# Mutating a minibinder against the Set1 SET domain

The target is the SET domain of histone-lysine N-methyltransferase Set1 from *Dictyostelium discoideum*.

Target sequence: KRIKFERSDIHDWGLFAMETISAKDMVIEYIGEVIRQKVADEREKRYVKKGIGSSYLFRVDDDTIIDATFKGNLARFINHCCDPNCIAKVLTIGNQKKIIIYAKRDINIGEEITYDYK

Starting binder sequence: NKLREVLEELRREIRELVESGKATFAALDKLEKKMFKKAVEKGLTVDEFNEVLAVVQKGQEKLFNQ

Folding the sequences together gives this model.
């Protein structure tokens, strides 16, 4: 396969290229539950109250968030880098907004997949 | 197969935590790390890891909704 999941040199776990990935190629979708800002605000309070140490909320736009805390994939483990090899883009497919992680430049075998969280 | 072994152990350990009354988010986080380490050792693919993650997340969601 194109990528693998392993211990990160940056933080905790990460995704790594197992083959060259060309600039502009799709790497992985950031999968999660699409929710509205108000729901996300309520959930964050409950996450803190219940002692959940990490939250996986990805802002899509002013009122749309993808919450990968309980429904998601390994994309939630992609680490931040200020000089990243990937970029996250919003796509609207049908009635759903999706976050797709794309290669910003050619990615060599063995590189850890990263994007700028901003 | 290797994925089945990891999933069976994970499901058993989640059940034991719930039945003993020790299912906390900290305990599930520790279990996740343990199972990810085993999955790496067994050479599971990203698609197989996503299945392991789904079982952990289901347990966490059930705990969250209690």
């Amino acid at each position: 396969k194109r990528i693998k999941f392993e211990r990160s040199d940056i933080h905790d776990w990460g995704l790594f290229a197992m083959e060259t990935i060309s600039a502009k190629d799709m790497v992985i979708e950031y999968i999660g539950e699409v929710i509205r800002q108000k729901v996300a605000d309520e959930r964050e309070k409950r996450y803190v109250k219940k002692g959940i140490g990490s939250s996986y909320l990805f802002r899509v736009d002013d009122d749309t968030i993808i919450d990968a805390t309980f429904k998601g994939n390994l994309a939630r483990f992609i680490n931040h880098c200020c000089d990243p090899n990937c970029i996250a883009k919003v796509l609207t497919i049908g009635n759903q907004k999706k976050i797709i992680i794309y290669a910003k430049r050619d990615i060599n075998i063995g590189e850890e997949i990263t994007y700028d969280y901003k | 197969n290797k994925l089945r072994e990891v999933l069976e152990e994970l499901r058993r350990e989640i059940r034991e935590l719930v039945e003993s009354g020790k299912a906390t988010f900290a305990a599930l986080d520790k279990l996740e790390k343990k199972m990810f380490k085993k999955a790496v050792e067994k050479g599971l693919t990203v698609d197989e890891f996503n299945e392991v993650l789904a079982v952990v997340q289901k347990g966490q969601e059930k705990l969250f909704n209690q």

All structures and binding effects described here are computed, and none has been measured.

## Phe49Arg and Phe64Gln

Both mutations replace aromatic rings on the binder's third helix. Phe49 rests against target Phe5 and Leu74, while Phe64 nestles among target Arg46, Tyr47, Lys50, Ile52 and Phe70.

Bottom line on this pair: much poorer predicted binding than the starting design. No reliable complex emerges. Polar side chains probably cover these largely nonpolar patches badly, though either mutation could be responsible.

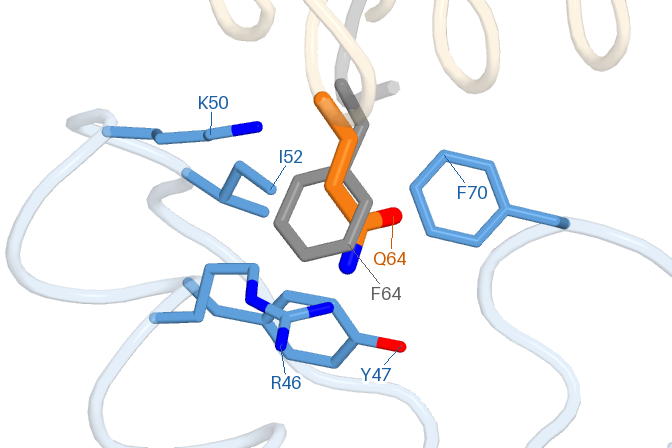
Phe64Gln beside target Arg46, Tyr47, Lys50, Ile52 and Phe70, with the old side chain gray, the new one orange and target residues blue. These views use one predicted model apiece and draw its polar contacts as dashes; the text counts only contacts that most of the models share.

## Leu53Met and Gln57Leu

Also on helix 3, binder Leu53 touches target Asn73, Leu74 and Phe77. Binder Gln57 hydrogen-bonds to the target backbone at Ala68, Thr69 and Gly72.

The predicted binding outcome, with the starting design as the point of comparison, is a large loss. Met53 keeps the same partners, whereas Leu57 touches target Phe70 and Arg76 but cannot form the hydrogen bonds. Leaving that backbone without a polar partner is the likelier cost.

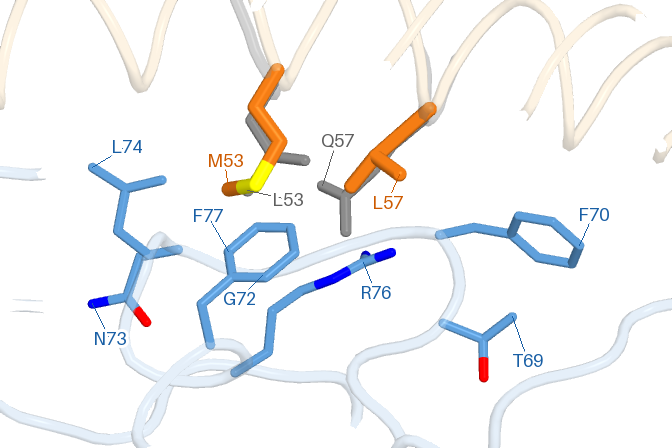
Gln57Leu and Leu53Met with target Thr69, Phe70, Gly72, Leu74 and Arg76.

## Phe36Leu and Gln60Val

Binder Phe36, on helix 2, meets the target's aromatic cluster of Phe5, Trp13 and Phe77. Binder Gln60, on helix 3, lies against target Phe70.

For this variant, predicted affinity relative to the starting design falls sharply. Val60 still touches Phe70, but Leu36 trades Trp13 for target Leu74. Binder Val46 also loses contacts, and binder Glu61 loses its salt bridge to target Lys71. Leucine may be too small to span the cluster.

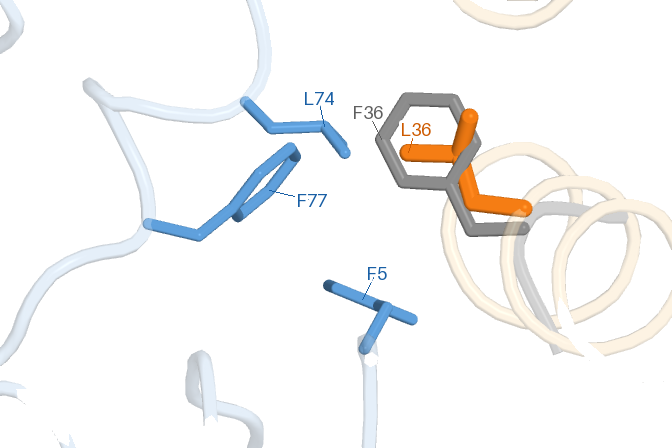
Phe36Leu with target Phe5, Leu74 and Phe77, the old binder laid onto the new pose.

## Val40Ile and Gln57Met

Binder Val40, on helix 2, touches target Glu6, and binder Gln57 anchors the target's backbone loop around Gly72.

Bottom line on these mutations: far weaker predicted binding than the starting design. The binder's placement is uncertain. Methionine resembles glutamine in length but lacks its amide, so lost hydrogen bonds are again a plausible cause.

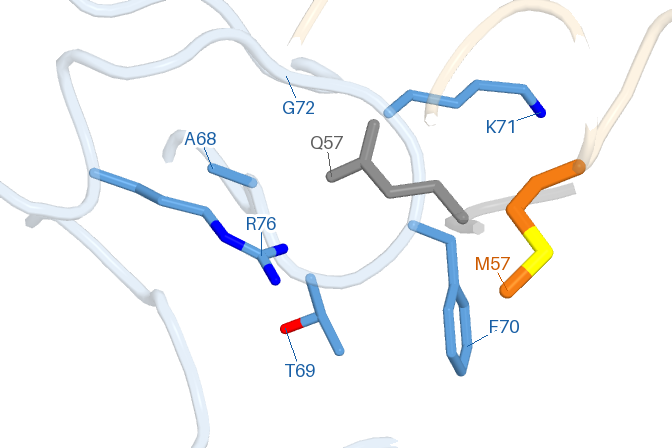
Gln57Met near target Ala68, Thr69 and Gly72, the variant laid onto the earlier design's pose.

## Thr45Val, Gln60His, Glu61Trp and Phe64Leu

Binder Thr45, in a loop, only grazes target Lys1. Binder Gln60, Glu61 and Phe64 all touch target Phe70, and Glu61 also pairs with target Lys71.

Against the starting design, the computed outcome is a heavy loss. With no dependable pose, the cause is unclear, although leucine may underfill the pocket that Phe64 occupies.

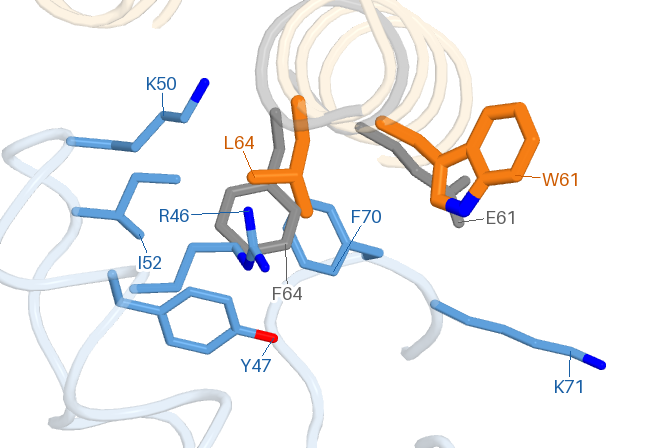
Phe64Leu and Glu61Trp with target Arg46, Tyr47, Ile52, Phe70 and Lys71.

## Val40Asn, Phe49Tyr, Gln57Leu and Asn65Ala

In the binder, Val40 touches target Glu6, Phe49 covers target Phe5 and Leu74, Gln57 bonds to the target's loop, and Asn65 brushes target Arg46.

Predicted affinity for this variant drops far below that of the starting design. Asn40 gains hydrogen bonds to Glu6 and the Phe5 backbone, Tyr49 keeps both partners, and Ala65 makes no lasting contact. Leu57 again forfeits the loop hydrogen bonds, which the new bonds apparently cannot make up for.

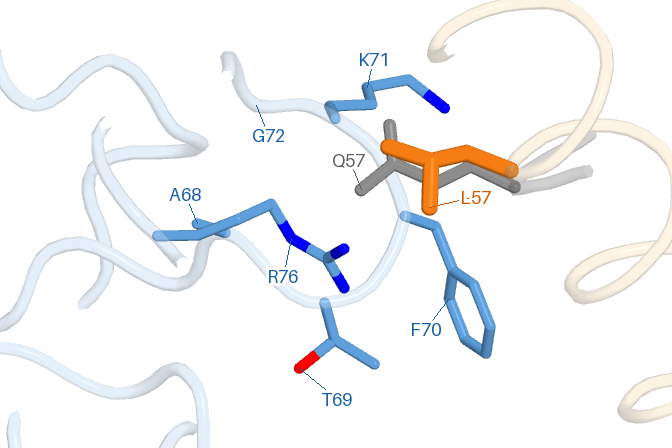
Gln57Leu with target Ala68, Thr69, Phe70, Gly72 and Arg76.

## Val46Phe and Phe49Met

Binder Val46, on helix 3, touches target Ile3, Lys4 and Leu74. One turn along, binder Phe49 contacts target Phe5 and Leu74.

Bottom line on this pair: improved predicted binding over the starting design. Phe46 keeps valine's partners and also reaches target Phe5, Leu15 and Ile28, while Met49 touches only Phe5. The ring probably fills a hydrophobic pocket that valine only caps, and flexible methionine may make room for it. Both mutations carry forward in the best design so far.

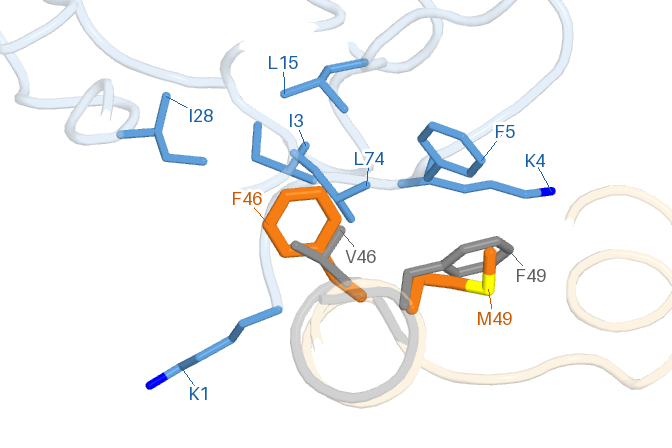
Val46Phe and Phe49Met with target Ile3, Phe5, Leu15, Ile28 and Leu74.

## Phe25Leu, Phe36Leu, Met49Val and Leu53Gln

On binder helix 2, Phe25 touches target Lys50 and Ile52, and Phe36 sits in the aromatic cluster. Binder Met49 meets target Phe5, and binder Leu53 meets target Asn73 and Leu74.

The predicted outcome, compared with the best design so far, is a steep loss. No trustworthy pose is found. Shrinking three hydrophobic side chains and making another polar probably removes too much packing.

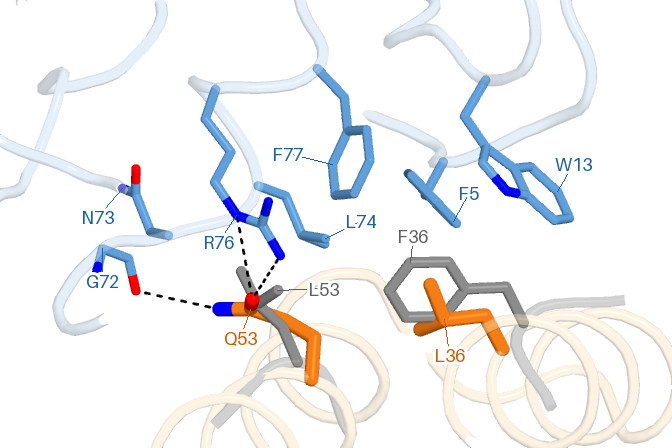
Leu53Gln and Phe36Leu with target Phe5, Trp13, Asn73, Leu74 and Phe77.

## Phe25Tyr, Lys37Ile, Phe46Val and Leu53Val

Binder Phe25 lies against target Lys50 and Ile52, and Lys37, also on helix 2, skims target Trp13. Binder Phe46 fills its pocket, while Leu53 touches target Asn73 and Leu74.

For this variant, predicted affinity relative to the best design so far falls. Ile37 settles against Trp13, but Tyr25 loses Lys50, Val53 loses Asn73, and Val46 no longer reaches target Phe5, Leu15 or Ile28. This fits a benefit from Phe46 without isolating it.

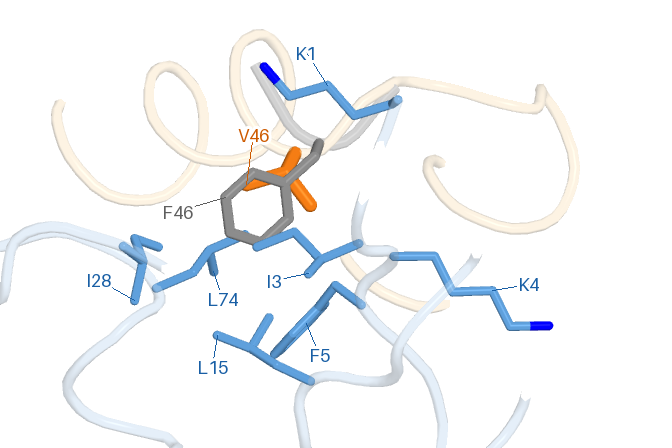
Phe46Val with target Ile3, Phe5, Leu15, Ile28 and Leu74.

## Lys37Asp, Val40Ile, Glu41Lys and Gln60Ile

Binder Lys37 has only glancing contact with target Trp13, Val40 now touches target Phe5, and Glu41 has no steady partner. Binder Gln60 rests on target Phe70.

Bottom line on these mutations: stronger predicted binding than the best design so far. Asp37 forms a salt bridge with target Arg7, and Ile40 spreads across target Phe5, Glu6 and Trp13. Ile60 stays on Phe70, and Lys41 makes no lasting contact. Fuller hydrophobic coverage may explain the gain, but no single mutation can be credited. All four carry forward.

The gain also suggests that Gln57Met caused the earlier loss when paired with Val40Ile.

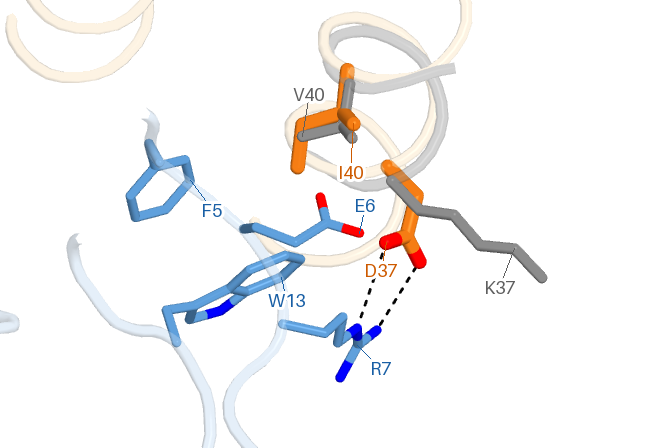
Val40Ile and Lys37Asp with target Phe5, Glu6, Arg7 and Trp13.

## Met49Lys, Leu53Met, Gln57His and Phe64Gln

These mutations run along binder helix 3. Met49 touches target Phe5, Leu53 lies by target Leu74, Gln57 bonds to the target backbone at Ala68 and Gly72, and Phe64 occupies the pocket by target Tyr47.

Set against the best design so far, the computed outcome is a large loss. The complex cannot be modelled reliably. Polar groups at two hydrophobic sites may contribute, as may histidine's different hydrogen-bonding geometry.

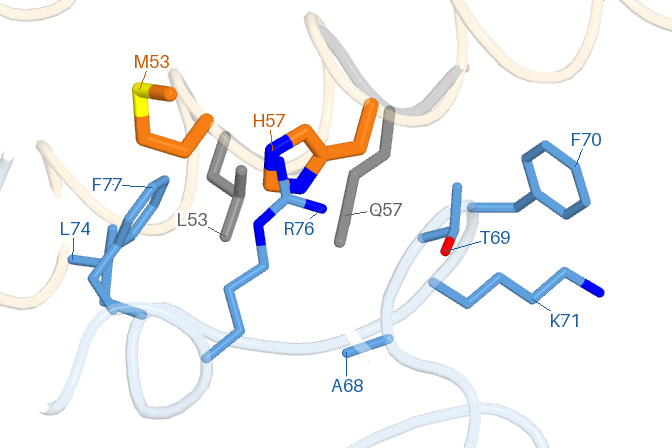
Gln57His and Leu53Met near target Ala68, Phe70, Leu74 and Arg76, the variant laid onto the earlier design's pose.

## Phe36Asn and Asn50Asp

Binder Phe36 contacts target Phe5, Trp13 and Phe77. Binder Asn50, on helix 3, touches target Asn73 and hydrogen-bonds to the backbone of target Leu74.

For this variant, predicted affinity falls below that of the best design so far. Asp50 preserves its contacts, while Asn36 loses Phe77, making the missing ring the likelier cause. The contacts do not explain why this loss is milder than those involving Phe36Leu.

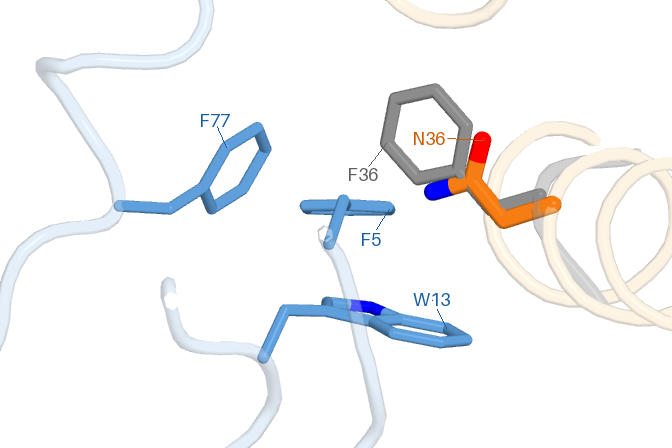
Phe36Asn with target Phe5, Trp13 and Phe77.

## Glu32Lys, Asp37Trp, Phe46Tyr and Gln57His

Binder Glu32, on helix 2, now only brushes target Arg76 and Phe77. Binder Asp37 pairs with target Arg7, Phe46 sits in its pocket, and Gln57 holds the target's loop.

Bottom line on this set: much poorer predicted binding than the best design so far. No convincing pose results. Losing Gln57 is one suspect, and Lys32 could also repel Arg76.

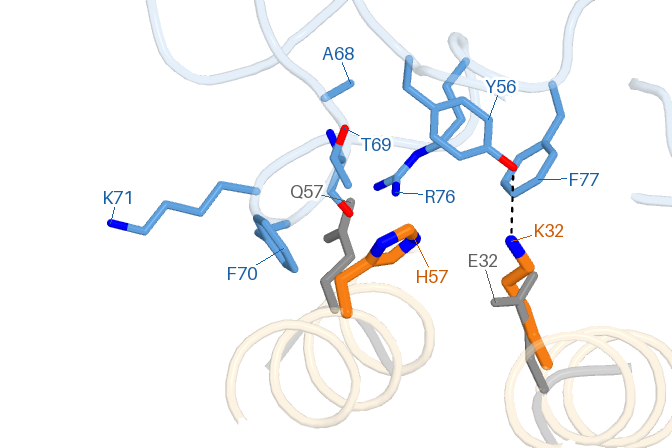
Gln57His and Glu32Lys with target Ala68, Thr69, Phe70, Arg76 and Phe77.

## Phe36Glu, Phe46Tyr, Lys58Gly and Phe64Tyr

Binder Phe36, Phe46 and Phe64 fill the sites by target Trp13, Leu15 and Tyr47, respectively. Binder Lys58, on helix 3, grazes target Phe70.

The predicted outcome, compared with the best design so far, is a severe loss. The binding mode is unresolved. A charge and two hydroxyls may be costly to bury, and glycine tends to destabilize helices.

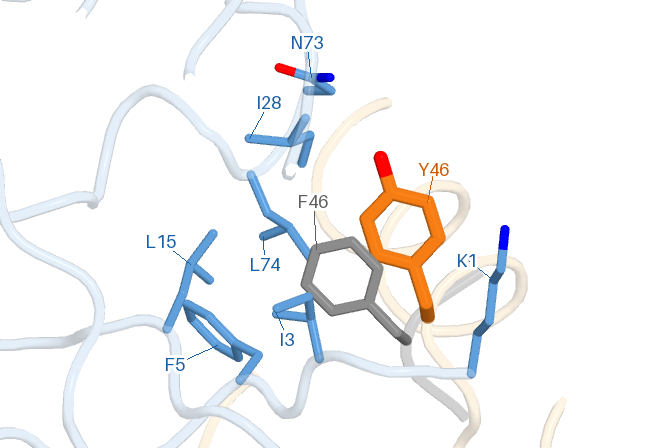
Phe46Tyr near target Ile3, Phe5, Leu15 and Ile28, the variant laid onto the earlier design's pose.

## Asp37Ile and Glu61Gln

Binder Asp37 makes a salt bridge with target Arg7. Binder Glu61 touches target Phe70 but no longer pairs with target Lys71.

For this variant, predicted affinity stays about level with the best design so far. Ile37 only skims Arg7 and target Trp13, and Gln61 keeps Phe70. The salt bridge therefore seems dispensable, perhaps because water competes for both charges. Neither mutation is kept.

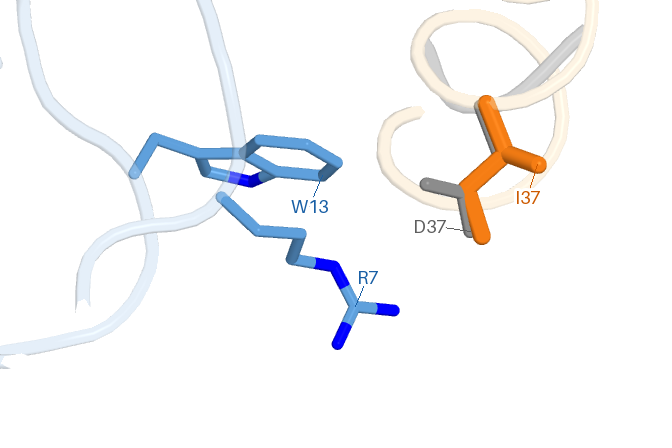
Asp37Ile with target Arg7 and Trp13.

## Asn50Ser and Glu61Val

Binder Asn50 touches target Asn73 and bonds to the backbone of target Leu74, while binder Glu61 leans on target Phe70.

Bottom line on this pair: predicted binding essentially unchanged from the best design so far. Ser50 loses the hydrogen bond, and Val61 retains Phe70. That bond may matter little, or new contacts, such as binder Leu53 with target Phe77, may compensate. Neither mutation is kept.

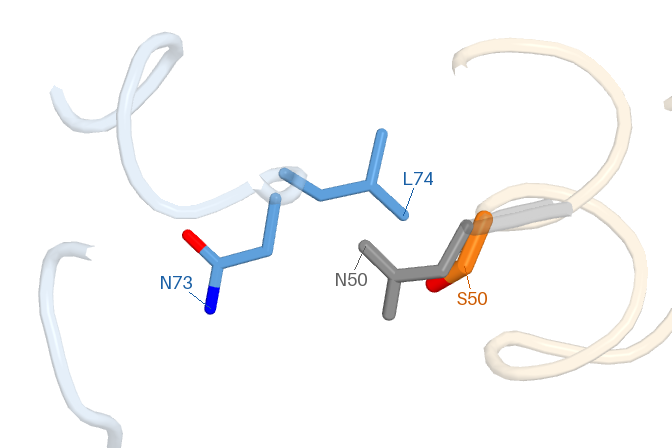
Asn50Ser with target Asn73 and Leu74.

## The resulting design and what the target favors

The best design overall carries Lys37Asp, Val40Ile, Glu41Lys, Val46Phe, Phe49Met and Gln60Ile. It is predicted to bind better than the starting design, with a confidently modelled interface.

Final binder sequence: NKLREVLEELRREIRELVESGKATFAALDKLEKKMFDKAIKKGLTFDEMNEVLAVVQKGIEKLFNQ

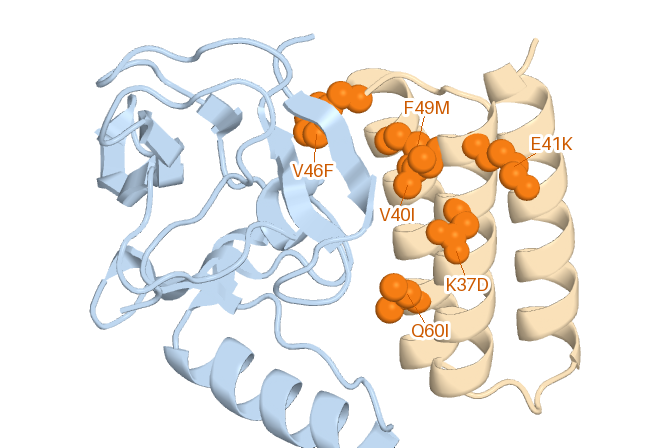
The final complex, with the target pale blue, the binder pale orange and side chains that differ from the start as orange spheres.

The predictions favor three phenylalanines on the binder: Phe36 against target Phe5, Trp13 and Phe77, Phe46 reaching target Leu15 and Ile28, and Phe64 between target Tyr47, Ile52 and Phe70. They also favor Gln57, whose amide suits the target's loop backbone. Every design replacing it fares far worse, although always alongside other mutations.

Around these anchors, the favored binder side chains are hydrophobic: Phe25, Ile40, Met49, Leu53 and Ile60. Binder positions 37, 50 and 61 look more tolerant, and their polar bonds appear optional. The predictions argue against shrinking the aromatic anchors, putting charges or polar groups into their pockets, and giving up the amide at position 57.